A binder for this bacterial DUF4178 domain-containing protein must recognize a chemically mixed surface of strands and loops, where nonpolar side chains lie among charged ones and exposed backbone. Covering the former without stranding the polar groups was the problem facing a 65-residue minibinder with two helices. All structures and binding effects described here were predicted by computer, and none was measured.

Target: MKKEVHCPSCGAPVVFQSAASVLAVCEYCGSTLVRHDLDLENVGKMAQLQADGSPLQLRAEGRYRGDSFTVVGRIQLRFEKGLWNEWHLLFNDQRSGWLGEAAGIYAVSFLSEVKEGIPKFEALHPGQAVILRKASYEVINVEKAFCIGGEGELPFEIGPGYEAPVADLAGPGRQFATLDYSEDPPLIYMGEYAEFEELHLSGLKEFDGW

Starting binder: QIDFREIHEIFQEAMFRIFEEFMEVKKNVKTKEEAKEARKIYKEERDEAWKEYREAIQAAIEENR

This is the structural model for those sequences.
């Protein structure tokens, strides 16, 4: 059963769809709310998300490898060349996943429990090989992810000005990984690029011919 | 000399340019048929850039070994 609490700033109801979510942006007043068990703390407001032409929105639905999901949250990030989104996916089996989106390129990834063989951030260089689950990945890029803001619900605390050292890794075929050094040990996201049509998305923004 | 980061940056720049051109065209379309045609052209350009990127990355991986 979904839990309903109230925004401490404006009194509006806030419903968490995922037990894993610890942050929600209030739909009524825009306050960023962090959940502490049964209490909500208002930690301020995120910057307004920027228009980026994405067809996706909260409550969109889709499938990945036969498993259905709902889009329940979003983080918008900046890098030198533009904007990208990480859409928080809630699967019917209650897994959290991520749909990365930049300029119409899509990737689905999940937090991995891999702990072994991860280089220190200072040792990372493009071209370096990293072995994850017995597959060879190559470091392609090392940079900081800079958060503009978010919406919906997220399974971690984040806010404007959040920056994380990250590395992008290319694996065999369509496989990729991201090493997120904001934590120690680092967070390892593993996944694959996906064609937009393979996701069977519905509930998109207007202009359904996207 | 292999430069994975440069390959990635060239790809990103091309993809954002292609996407921005698509969004500009889409702002001016008047029918769903025109929007679908604009998306088709965008997909063709996107798919070619993606193919070139994946081939370059794969070649760089093989050369690096």
């Amino acid at each position: 059963m979904k839990k309903e609490v109230h925004c401490p700033s404006c009194g509006a109801p806030v419903v968490f769809q995922s037990a894993a979510s610890v942050l929600a942006v209030c739909e009524y007043c825009g306050s960023t709310l962090v959940r502490h068990d049964l209490d909500l703390e208002n930690v301020g407001k995120m910057a307004q998300l920027q228009a980026d032409g994405s067809p996706l929105q909260l409550r969109a639905e889709g499938r990945y490898r036969g498993d259905s999901f709902t889009v329940v949250g979003r983080i918008q990030l900046r890098f030198e060349k533009g904007l990208w989104n990480e859409w928080h996916l809630l699967f019917n089996d209650q897994r959290s996943g991520w749909l990365g989106e930049a300029a119409g390129i899509y990737a689905v990834s999940f937090l991995s429990e891999v702990k072994e063989g991860i280089p220190k951030f200072e040792a990372l260089h493009p071209g370096q090989a990293v072995i994850l689950r017995k597959a060879s990945y190559e470091v392609i890029n090392v940079e900081k992810a800079f958060c503009i803001g978010g919406e919906g619900e997220l399974p971690f605390e984040i806010g404007p000005g959040y920056e994380a050292p990250v590395a992008d890794l290319a694996g065999p075929g369509r496989q990729f990984a991201t090493l997120d050094y904001s934590e120690d040990p680092p967070l390892i996201y593993m996944g694959e690029y996906a064609e937009f049509e393979e996701l069977h998305l519905s509930g998109l923004k207007e202009f359904d011919g996207w | 000399q292999i430069d994975f980061r440069e390959i990635h940056e060239i790809f990103q720049e091309a993809m954002f340019r292609i996407f921005e051109e698509f969004m500009e065209v889409k702002k001016n379309v008047k029918t769903k048929e025109e929007a679908k045609e604009a998306r088709k052209i965008y997909k063709e350009e996107r798919d070619e850039a993606w193919k070139e990127y994946r081939e370059a990355i794969q070649a760089a991986i093989e050369e690096n070994r």

Each step mutated the reference, the best binder so far.

## Step 1: F19W and N64K

F19W with N64K was predicted to improve binding. In helix 1, the tryptophan kept phenylalanine's packing against target G53, A103 and W210, added G104, and hydrogen-bonded to the D52 backbone, which phenylalanine's ring cannot do. In helix 2, the lysine retained a bond to the target's G127 backbone and added a salt bridge to E138. Either could explain the gain, and both were carried forward.

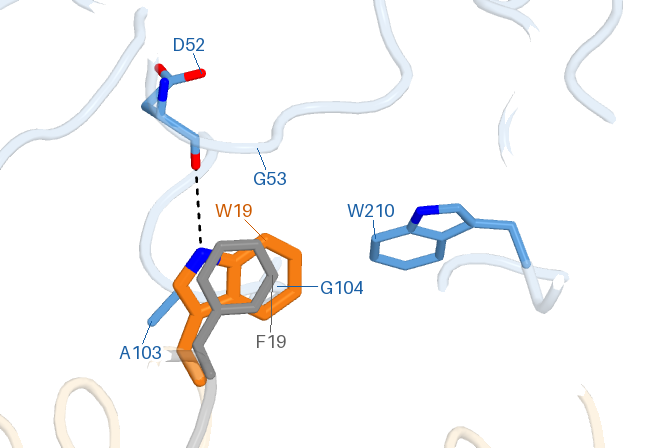
F19W near D52, G53, A103 and W210, with the old side chain gray, the new one orange and target residues blue. The close-ups each come from a single predicted structure, whose polar contacts are dashed; the text counts only contacts that most of the models share.

## Step 2: E13A, W19Q and I57W

With E13A, W19Q and I57W in place, the binder was predicted to fall far behind the reference. No reliable bound structure emerged. The mutations removed a salt bridge partner for target K81, took away the indole, and put a bulky ring where isoleucine had met target I140, but their separate costs were unknown.

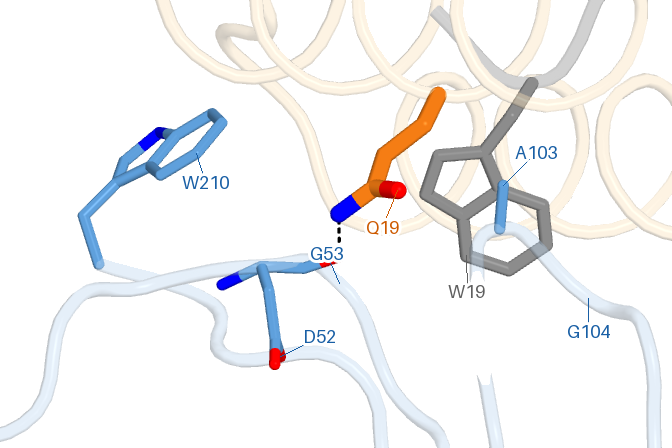
W19Q with target D52, G53, A103 and W210.

## Step 3: W19L and M23T

Predicted binding after W19L and M23T deteriorated sharply, again without a credible complex. Leucine has neither tryptophan's broad face nor its hydrogen-bond donor, and threonine is shorter than the methionine that had touched target G53. Shrinking both may have left that loop poorly covered.

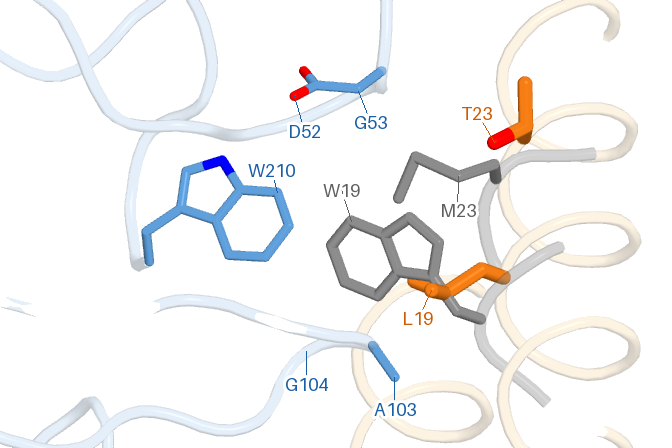
W19L and M23T with target D52, G53 and A103.

## Step 4: M15I and K26R

M15I and K26R appeared beneficial to modelled binding and were kept. Isoleucine added target A103 to methionine's contact with I105. Farther along helix 1, lysine had only grazed target D208 and W210, whereas arginine lay against F207 and bonded to the G53 backbone. Its flat, polar tip plausibly suited both partners.

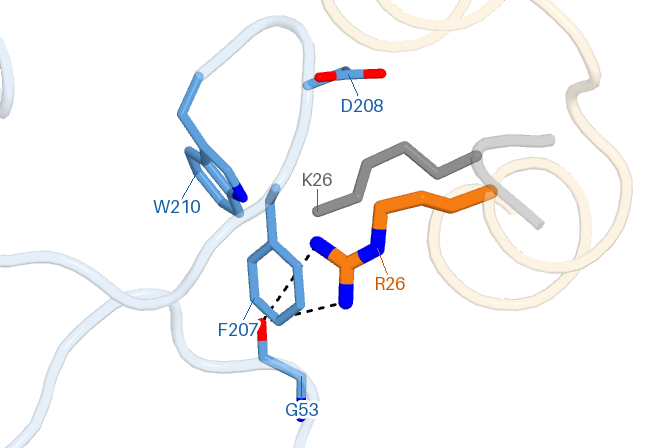
K26R with target G53, F207, D208 and W210.

## Step 5: R26F and K64Q

R26F with K64Q was a probable impairment in the prediction. Phenylalanine still met target F207 but could not bond to G53, while glutamine lost the G127 hydrogen bond and E138 salt bridge. Binder F4 and F11 also lost contact with target I140 and I105, respectively. The reference stood.

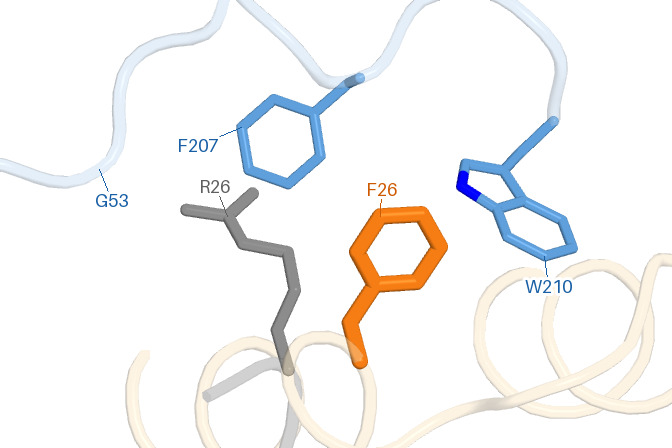
R26F with target G53, F207 and W210.

## Step 6: R39E and K64H

Carrying R39E and K64H, the binder was expected to underperform the reference. Arginine in helix 2 had paired with target E197 and rested on W210; glutamate instead brought like charges together. Histidine found no stable partner. Repulsion and the loss of two salt bridges were likely contributors.

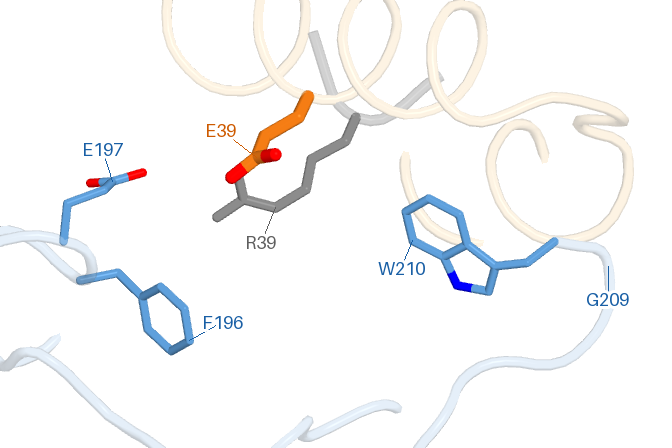
R39E with target F196, E197 and W210.

## Step 7: H8Y and Q12M

Computed binding after H8Y and Q12M remained comparable, and neither was retained. In helix 1, tyrosine covered target I140 and N141 as histidine had, and methionine took over glutamine's contacts with F79 and K81. The side chains changed without finding new partners.

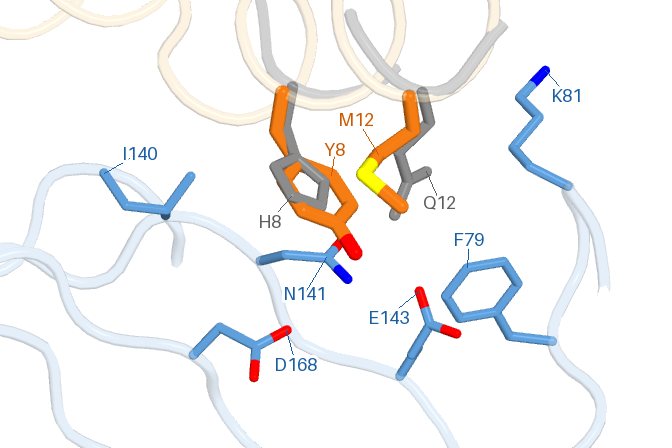
H8Y and Q12M with target F79, K81, I140 and N141.

## Step 8: E9D and R46K

E9D and R46K appeared favorable for predicted binding and entered the reference. The shorter aspartate no longer approached target E80, perhaps easing repulsion. In helix 2, lysine preserved arginine's packing on target I105 and salt bridge to E195, but lost the G104 backbone bond. Binder K43 also lost its bridge to target E197, so the contacts explained the gain only partly.

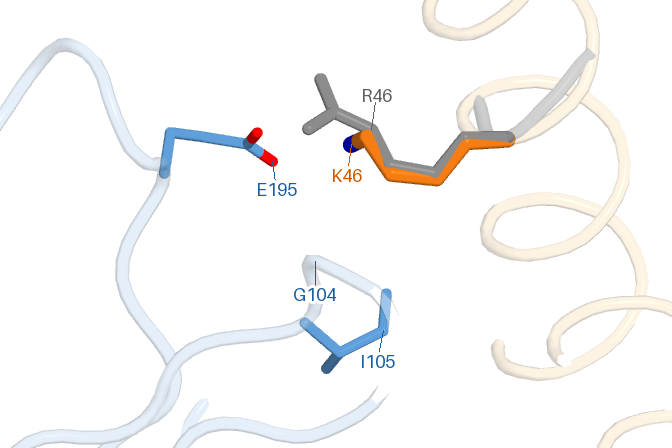
R46K with target G104, I105 and E195.

## Step 9: R26K and K32F

The model marked R26K with K32F as a probable setback, and both were dropped. Arginine had rested on target F207 and, in this reference, bonded to the D208 backbone; lysine merely brushed F207 and W210. Phenylalanine at 32 lost a faint contact with target D208. Positive charge alone seemed insufficient at 26.

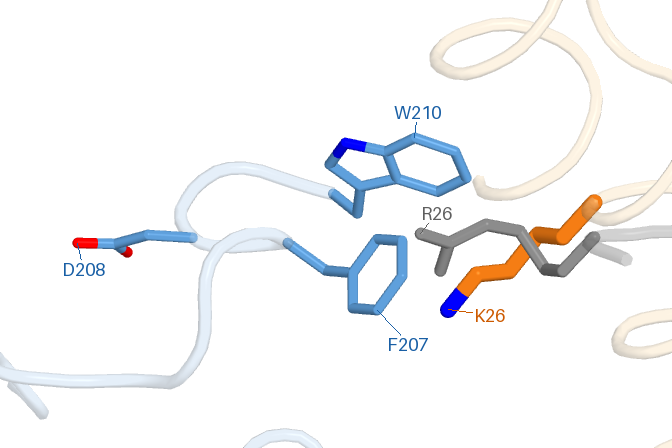
R26K with target F207, D208 and W210.

## Step 10: A35L and R54E

With A35L and R54E in helix 2, the binder was predicted to match the reference, which was retained. Leucine touched target G209 where alanine had touched D208. Glutamate gave up arginine's marginal contacts with target G173 and R174, suggesting that little depended on them.

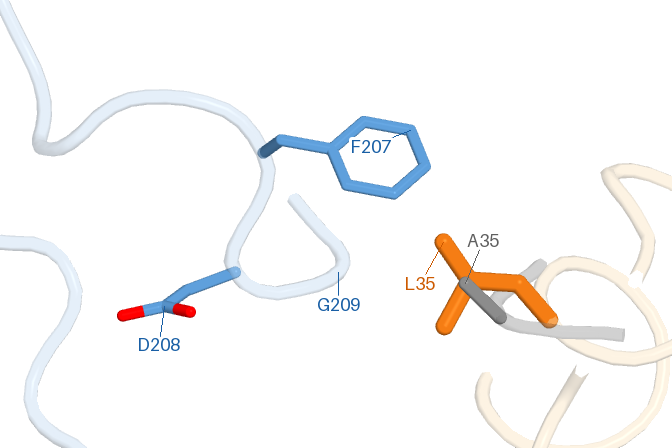
A35L with target F207, D208 and G209.

## Step 11: R5Q, Q12M and Y53F

Modelled binding improved after R5Q, Q12M and Y53F, and all were adopted. Early in helix 1, glutamine exchanged a salt bridge to target E80 for hydrogen bonds to N141 and the V142 backbone, still touching P126. Methionine kept target K81 and traded F79 for W84. Phenylalanine settled against target I140, which tyrosine had only skimmed. Q12M had made no evident difference alongside H8Y, hinting that the other two mattered more.

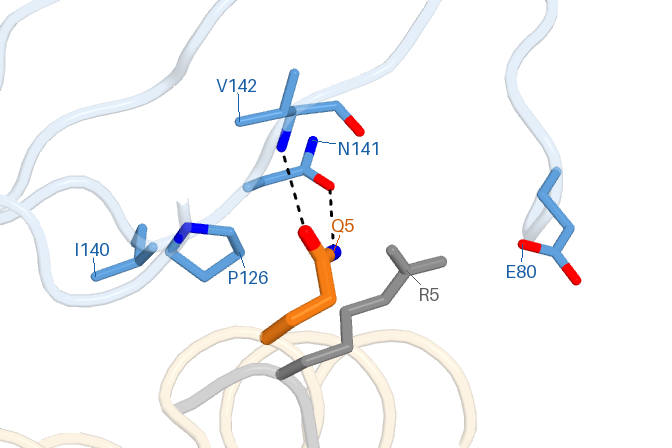
R5Q with target E80, P126, N141 and V142.

## Step 12: F16W and F22Y

F16W and F22Y appeared inconsequential for predicted binding and were set aside. Tryptophan covered target G82, L83, A102 and A103 as phenylalanine had, but missed K81. Tyrosine lost the contact with target W210. Enlarging these helix 1 rings brought no additional partners.

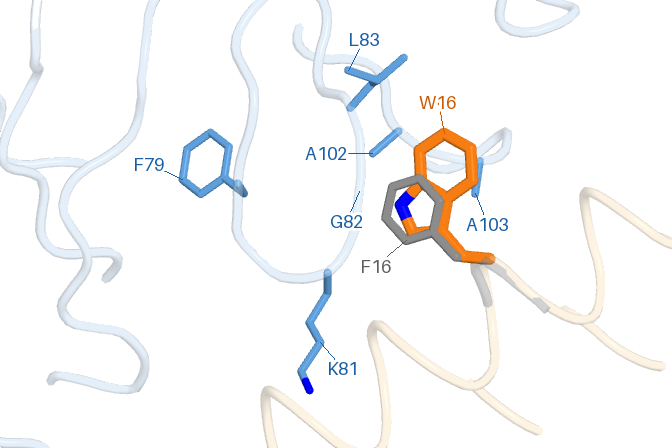
F16W with target K81, G82, L83, A102 and A103.

## Step 13: R39F and W50F

R39F with W50F was a probable improvement in the model, and both were kept. Phenylalanine at 39 gave up the salt bridge to target E197 but packed against F196, G209 and W210. The smaller ring at 50 preserved contacts with target I105 and Y193, while binder F22 and A35 gained F207. Nonpolar packing apparently could replace the ion pair, without the repulsion that glutamate at 39 had introduced.

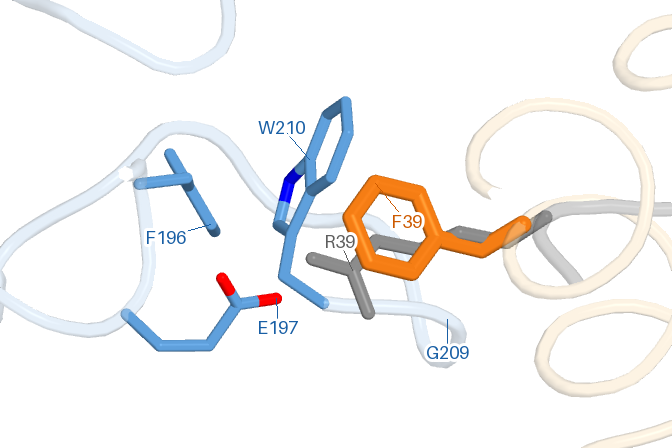
R39F with target F196, E197, G209 and W210.

## Step 14: E13D, K46T and K64D

With E13D, K46T and K64D, the binder was predicted to trail the reference badly. Aspartate at 13 maintained the bridge to target K81. Threonine still touched target I105 but lost the E195 bridge, and aspartate at 64 lost the G127 bond and faced E138 with like charge. Losing both lysines was the likelier cause.

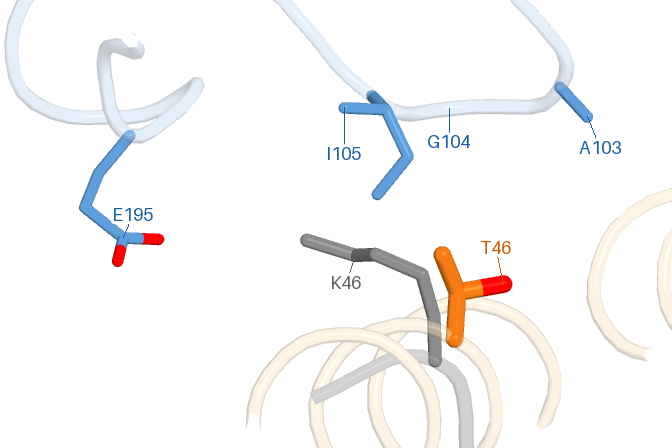
K46T with target G104, I105 and E195.

## Step 15: W19R and K46N

Expected binding declined after W19R and K46N, leaving the reference unchanged. Arginine kept the bond to the target's D52 backbone and contact with A103, but no longer covered G53 and G104. Asparagine touched target G104 and I105 without bridging to E195. Lost ring packing, lost charge pairing or both could have been responsible.

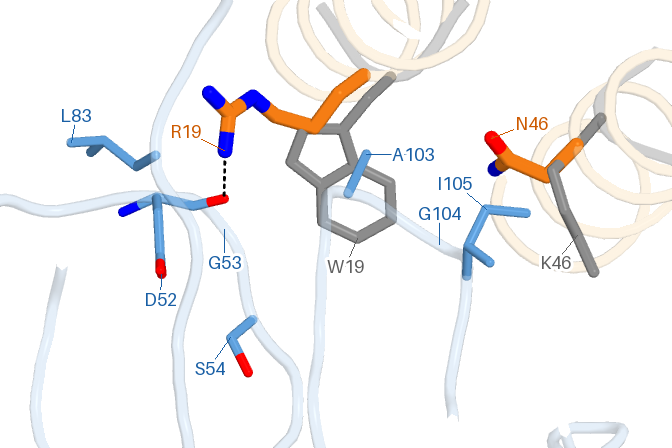
W19R and K46N with target D52, G53, A103 and I105.

## Step 16: M12E and K36M

M12E and K36M appeared strongly detrimental to predicted binding and were discarded. Glutamate kept methionine's contact with target K81 and added F79, but placed its charge near E143. Position 36 was peripheral with either side chain. Repulsion may have contributed, along with binder F22 and R26 losing contacts around target F207, W210 and G53.

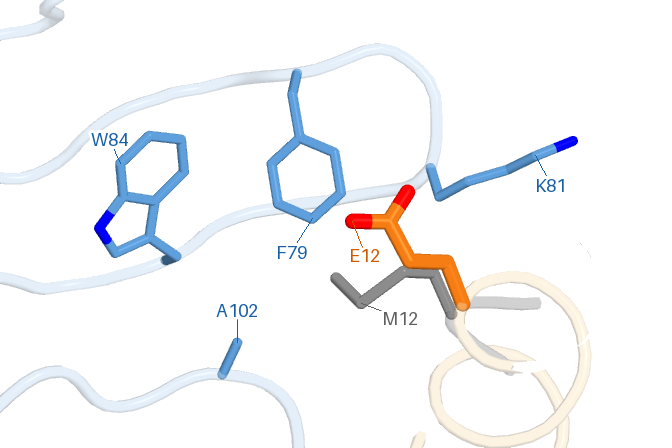
M12E with target F79, K81 and W84.

## What the target favors

The best design came from step 13. It had a confidently modelled interface and was predicted to bind far better than the starting binder.

Final binder: QIDFQEIHDIFMEAIFRIWEEFMEVRKNVKTKEEAKEAFKIYKEEKDEAFKEFREAIQAAIEEKR

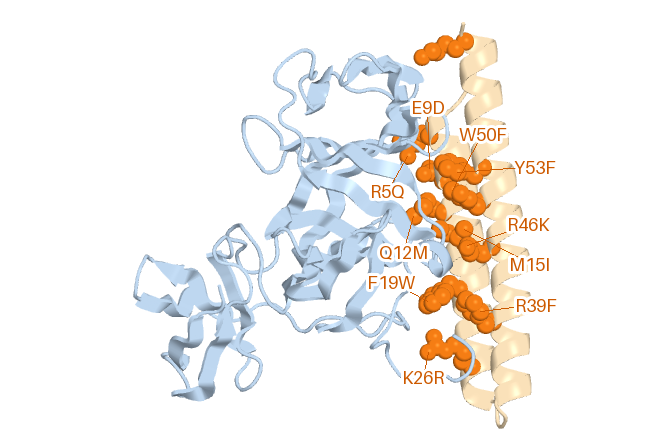
The final complex, with the target pale blue, the binder pale orange and side chains changed from the start as orange spheres.

The predictions favored a nonpolar center: binder F11, I15 and F50 against target I105, F16 over L83 and A102, F22 and F39 around W210, and F4, F53 and I57 on I140. Side chains that both packed and hydrogen-bonded seemed to suit the target's loops, notably W19 at D52 and G53, and R26 near G53 and F207. Binder Q5 supplied neutral hydrogen bonds to target N141 and V142, while lysines at 46 and 64 complemented E195 and E138.

Because mutations came in groups, individual preferences remained inferences. The predictions argued against replacing W19, R26 or those two lysines, and against acids at binder positions 12, 39 and 64, where they approached the target's own glutamates.